# Side-chain edits in a minibinder against a DUF3237 protein

The target is a DUF3237 domain-containing protein from Actinomycetes.

Target sequence: MRPEHLCDVEWRYDLLHEVGASGPGDGQYYGQGTAILTGRLAGVARWSNFPRARAGYTFPDARGAIETAGGGLVLFTLRGLSNLTDGAGIHVMTFQTDHDEYLWLNEVIALGEGSLDARRRALSMRYYSCHVEYRPLIPDV

Starting binder sequence: DELEEAFEEILKSVDIPEDIKNFLRYFFRRFLKLFSSSDPSDDDKEEFLDAFAEFVEDIADMARR

Co-folded model of the target and the binder:
């Protein structure tokens, strides 16, 4: 199986709050915002994120909804790992939808790479679809 | 080198597609290069591996459906 470009996403926080320990690298956060997606999955998204910071890394824990350009709705779950020193990050996303045009997303694990621009509270990410091809030799009975 | 060996043991412990493991190896090496240039302590190295281990487990959980 070979990864294929899925979408480019510009994430922007509308809101980001820090809660918890005041020590460096040990924060809990709530954030929310929007995103613009272009590519094989295109549209606009709204999302919430509960990232944790630990030892110079952040671990996004986000969920949201994409209103696709074709009029469908796709829910997503996102986790990741970012290095706070240079903003570089990697993401994993999965999707849930019942819209006929996008049913193939239910079988996709998307891996992403990109960077955080902390000054603008924005992320620019590129995602690749990894289809789950391996099925045990269990027939479609 | 010791960090790379530890990371490979993490990858052996999870059942995810090899193409995903190859992406993880690429990102691990990229982060390792940046991390190593900062002259990390032993505690820093452990936290670095723990961060990747958590992410790999997240992927495995999301892949299990």

All structures and binding effects here are computed estimates that would need confirming by experiment.

## 1. R65→E

The model says R65→E leaves binding about where it starts. The binder's terminal arginine forms a salt bridge with target E107 and a hydrogen bond to the backbone of target N106, whereas glutamate finds no lasting partner. Those bonds seem to be worth little, perhaps because chain ends are mobile. The starting design remains the running best.

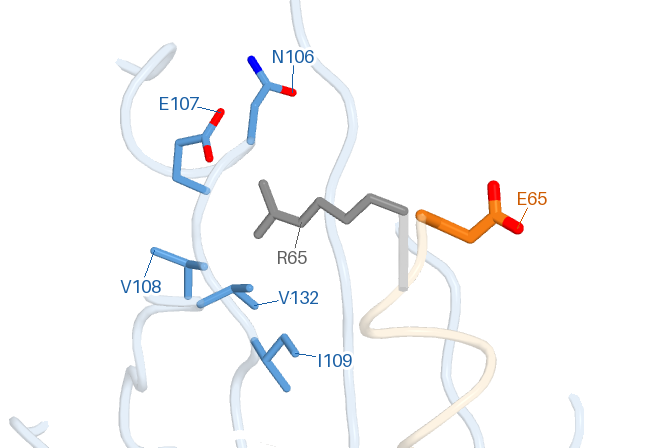
R65→E beside target N106 and E107, with the old side chain gray, the new one orange and target residues blue. Only one of the repeated predictions is pictured each time, with dashes for its possible hydrogen bonds; some don't hold up in repeat predictions, and the text doesn't count them.

## 2. A51→K

This mutant tries A51→K, and predicted binding drops sharply. The alanine, on binder helix 3, rests against target Y57, F59 and L81. With lysine there, the binder cannot be placed reliably, which suggests that this hydrophobic patch has no room for a long, charged side chain. A51 stays.

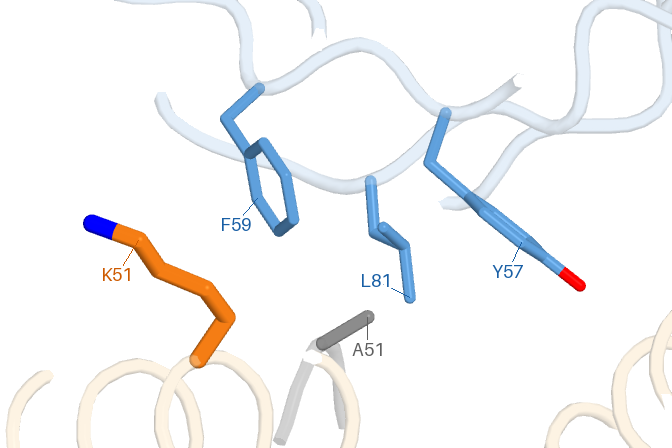
A51→K with target Y57, F59 and L81.

## 3. E47→N

With E47→N in place, predicted binding rises. The glutamate on helix 3 pairs with target R54 and touches target A55; asparagine keeps only the A55 contact. The contacts do not explain why giving up a salt bridge helps. This mutant becomes the running best.

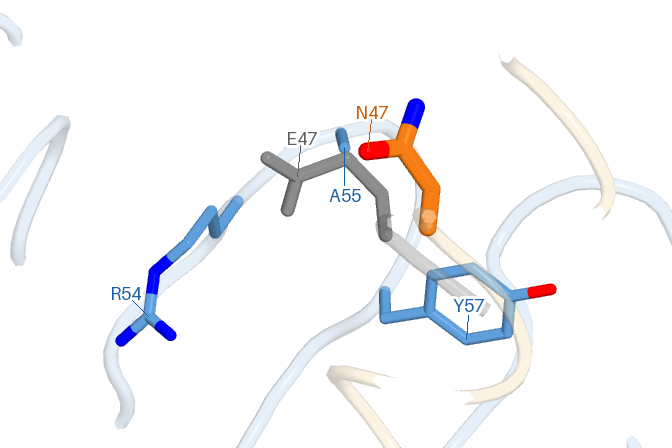
E47→N near target R54, A55 and Y57.

## 4. A51→Q

A51→Q is flagged for a large predicted loss of affinity. Alanine's fit against target Y57, F59 and L81 gives way to an uncertain binding arrangement. Glutamine is neutral yet fares as lysine does, so size looks like the shared problem. The edit is dropped.

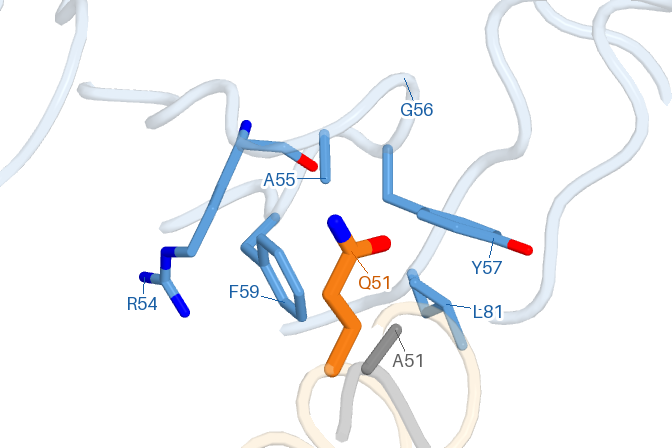
A51→Q overlaid on the earlier design's pose, with target Y57, F59 and L81.

## 5. M62→F

The model says M62→F greatly weakens the interface. Methionine reaches from helix 3 across target strand residues T77, R79, V92, M93 and T94, while the mutant yields no dependable complex. A rigid ring probably cannot follow this surface as a flexible chain does. M62 stays.

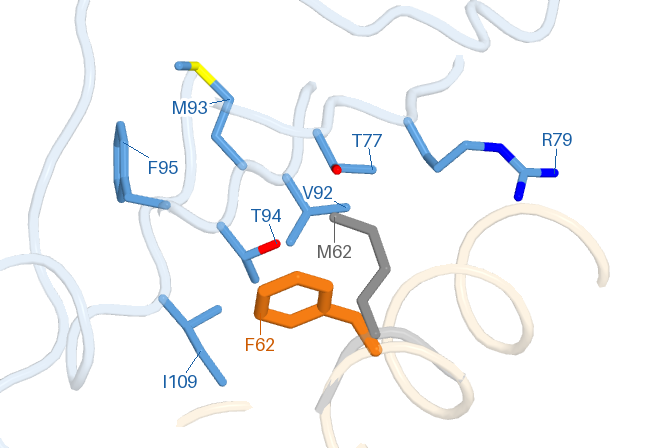
M62→F superimposed on the earlier design's pose, among target T77, R79, V92, M93 and T94.

## 6. A51→R and F52→R

Trying A51→R together with F52→R sends modelled binding steeply down. Both original residues touch target L81, and the alanine also meets target Y57 and F59; the mutant has no trustworthy placement. Two bulky, charged groups probably suit this hydrophobic surface poorly. The earlier mutants suggest position 51 could account for the loss, leaving the effect of F52→R unknown. Neither is kept.

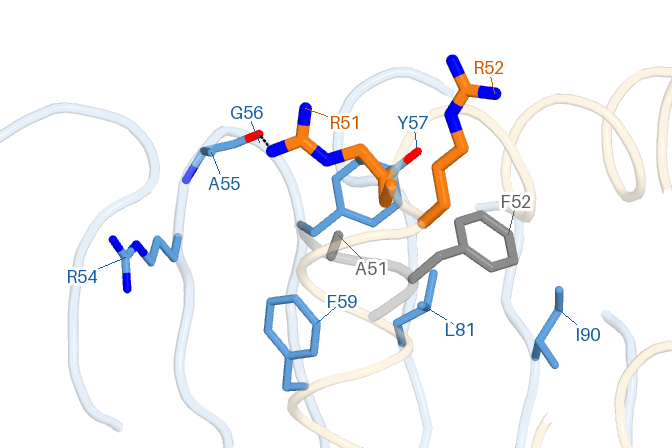
A51→R and F52→R with target Y57, F59, L81 and I90.

## 7. A63→M

With A63→M in place, computed binding stays level. Alanine on helix 3 only grazes target I109, and the longer methionine settles against it. An added hydrophobic contact does not automatically improve a design, and the running best is unchanged.

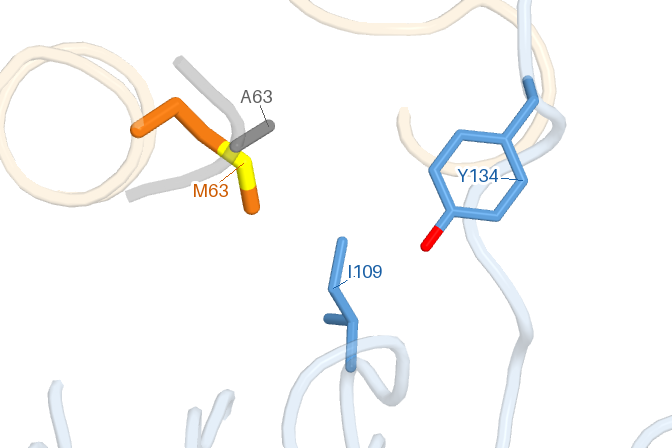
A63→M near target I109 and Y134.

## 8. M62→Q

The prediction flags M62→Q for a large affinity loss. Methionine's broad contact around target V92 is replaced by a complex too uncertain to interpret. Glutamine is similarly long and flexible but has a polar tip. Taken with the phenylalanine mutant, this suggests the site needs both a hydrophobic side chain and an adaptable shape. M62 is retained.

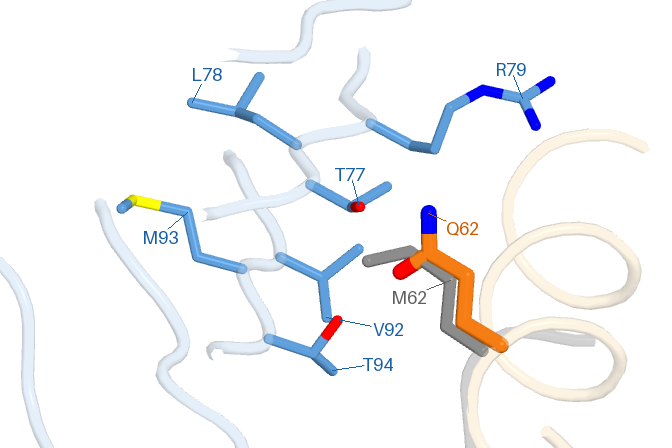
M62→Q laid over the earlier design's pose, with target T77, R79, V92 and T94.

## 9. F27→L and L34→R

According to the model, F27→L with L34→R strengthens the interface. Both sit on helix 2. Leucine at 27 keeps phenylalanine's contacts with target I90 and E113 in a smaller volume. Position 34 brushes target D86 before and after, and arginine also skims target A88. An easier fit at 27 or attraction to the acidic D86 could help, but their effects cannot be separated. Both edits enter the running best.

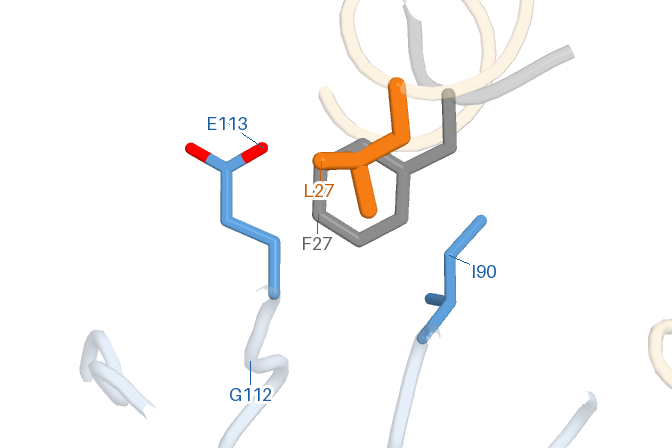
F27→L with target I90, G112 and E113.

## 10. F35→K

This mutant tries F35→K, and binding holds steady in the model. Phenylalanine on helix 2 hardly reaches target Y57; with lysine, a backbone hydrogen bond to target D86 appears. Binder F31 also gains contact with target Y57, and binder R34 with target A88. These additions bring no clear net benefit, so F35 stays.

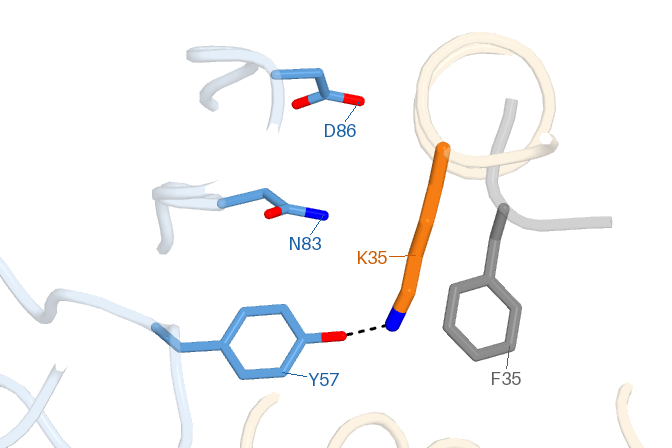
F35→K near target Y57, N83 and D86.

## 11. A51→S

With A51→S in place, predicted binding is about the same. Serine lies against target Y57 and F59 just as alanine does in the running best. That a small hydroxyl is tolerated, where lysine and glutamine are not, supports a size limit here. Alanine is kept.

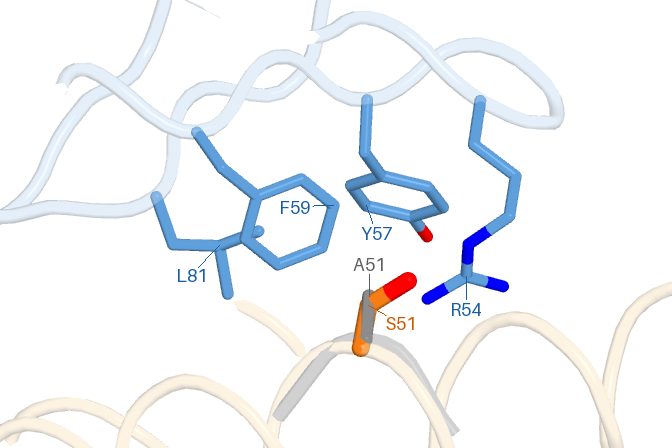
A51→S with target Y57, F59 and L81.

## 12. I59→V

I59→V is flagged for a predicted affinity gain. Valine, one carbon smaller, preserves this helix 3 position's contact with target V92. Elsewhere, binder Y26 gains a hydrogen bond to target E113, while binder I20 loses touch with target I109. The smaller side chain may let the helices settle differently on the target's strands. This mutant is the new running best.

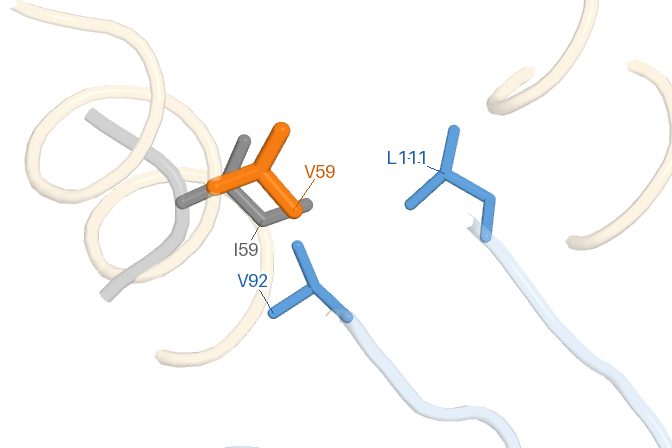
I59→V beside target V92 and L111.

## 13. F31→D and E54→R

The model says F31→D with E54→R leaves binding strength roughly intact. Binder F31 lies against target A88, G89 and I90, whereas aspartate just grazes I90. At binder position 54, arginine keeps the contact with target F59 but forfeits glutamate's salt bridges to target R52 and R54. The contacts do not explain why these losses cost so little. Neither edit is carried forward.

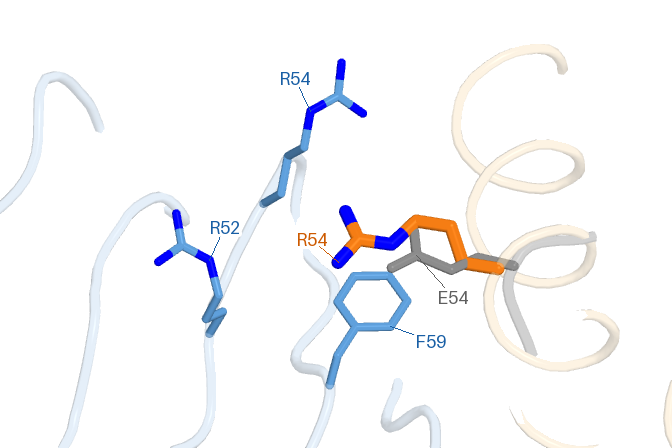
Binder E54→R with target R52, R54 and F59.

## 14. F55→Y and R65→F

When F55→Y and R65→F are tried together, modelled binding holds steady. Tyrosine on helix 3 retains the ring's contacts with target G80, L81, I90, H91 and V92 and adds a hydrogen bond to the H91 backbone. Binder position 65 trades its hydrogen bond to target N106 for packing against target V132, and binder V59 gains target L111. The cost of stripping water from the hydroxyl may offset its new bond. Both edits are set aside.

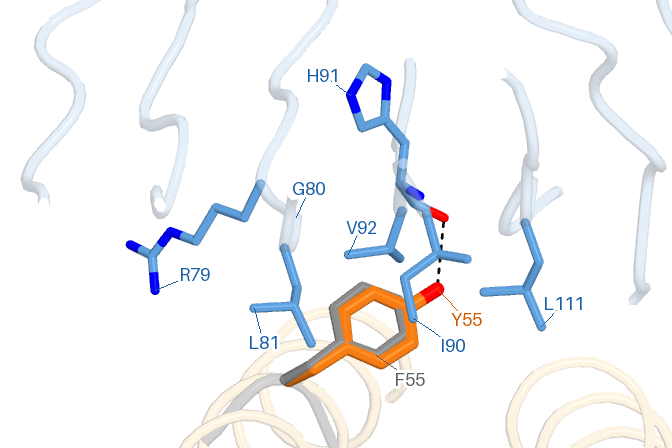
F55→Y among target G80, L81, I90, H91 and V92.

## 15. R30→E

With R30→E in place, expected binding stays level. Arginine on helix 2 leans on target E113 and forms a salt bridge with it, while glutamate makes no persistent contact. It may simply turn toward solvent and avoid the like charge. The running best keeps R30.

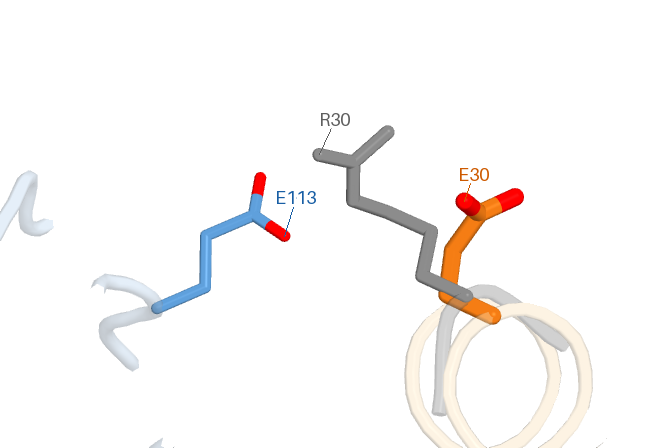
R30→E beside target E113.

## 16. E54→Y

The prediction marks E54→Y as about neutral for affinity. Tyrosine on helix 3 still rests on target F59, but the salt bridges to target R52 and R54 disappear. Glutamate, arginine and tyrosine all preserve the F59 contact, so packing may matter more than charge here. E54 stays.

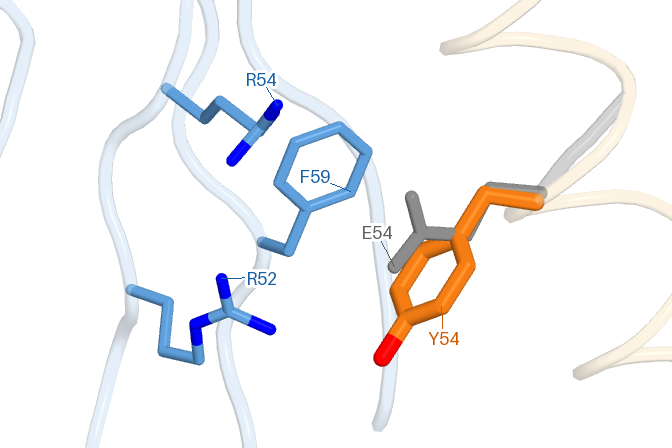
Binder E54→Y with target R52, R54 and F59.

## 17. I20→W

The model says I20→W weakens the interface. Isoleucine on helix 2 touches target C130; tryptophan adds target M1 and I109, and binder V59 picks up target L111. These extra contacts do not account for a loss, though the large ring may strain the fit. The edit is dropped.

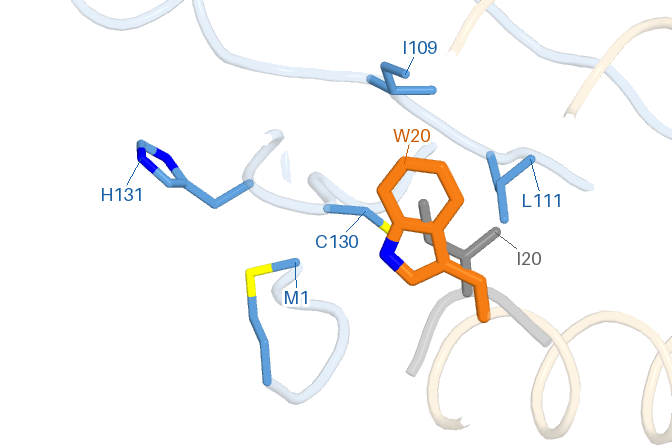
I20→W with target M1, I109, L111 and C130.

## 18. I20→L

This mutant tries I20→L, and computed binding holds steady. Leucine keeps target C130 and adds target I109, while binder R34 stops packing against target D86. Set beside tryptophan, this suggests position 20 suits a medium-sized aliphatic side chain. I20 remains in the running best.

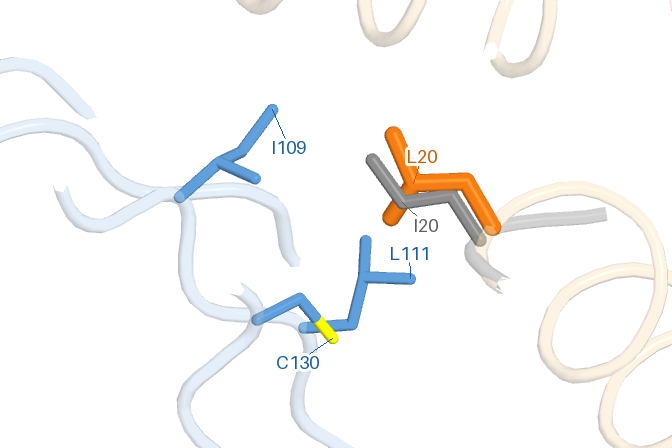
I20→L with target I109, L111 and C130.

## 19. F31→W

With F31→W in place, predicted binding rises. Tryptophan on helix 2 keeps target A88, G89 and I90 and extends to target Y57, L81, S82 and N83. Binder R30 and R34 lose their packing against target E113 and D86 respectively, though both pairs form salt bridges. Since aspartate at 31 is tolerated in a double mutant, phenylalanine may contribute little, with only the larger ring spanning enough surface to help. The edit is kept.

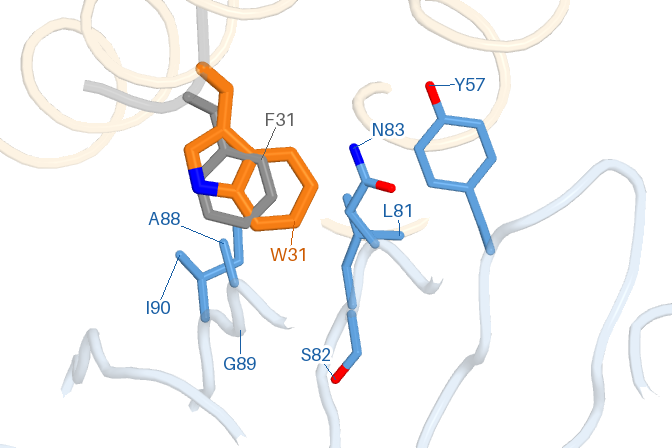
F31→W among target Y57, L81, S82, N83, A88, G89 and I90.

## What this target wants from a binder

The best design overall carries F27→L, F31→W, L34→R, E47→N and I59→V. It is predicted to bind far better than the start, with a confidently modelled interface.

Final binder sequence: DELEEAFEEILKSVDIPEDIKNFLRYLFRRWLKRFSSSDPSDDDKENFLDAFAEFVEDVADMARR

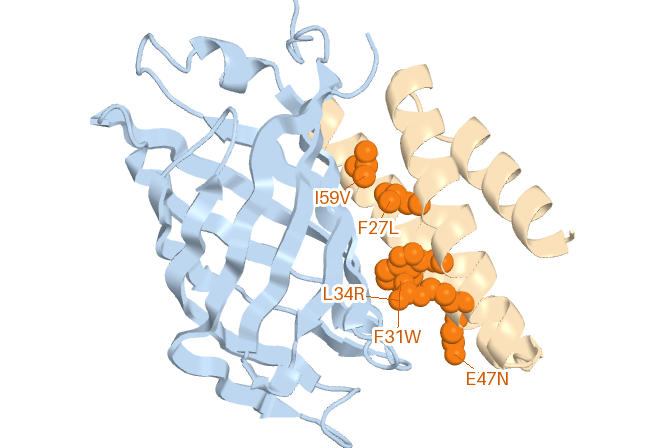
The whole final complex, with the target pale blue, the binder pale orange and side chains that differ from the start as orange spheres.

The predictions favor two helices laying well-sized hydrophobic side chains on the target's strands. On binder helix 3, that means alanine or serine at 51 against target Y57 and F59, methionine at 62 across the patch around target V92, and valine over isoleucine at 59. Binder F52 meets target L81 and I90, as does the ring at 55, where phenylalanine and tyrosine both appear acceptable. At 47, asparagine is preferred to glutamate.

On binder helix 2, they favor tryptophan at 31, spanning target Y57 and I90, and isoleucine or leucine at 20 beside target C130. Binder L27 and R34 are supported as a pair. Binder F23 rests on target L111 and Y128, and binder Y26 bonds to target E113, but neither is varied here.

The edits to avoid, by these predictions, are long side chains at 51, a rigid ring or polar amide at 62, and tryptophan at 20. Salt bridges from binder positions 30, 54 and 65 appear dispensable, so the fit of each side chain looks more important than the number of contacts it makes.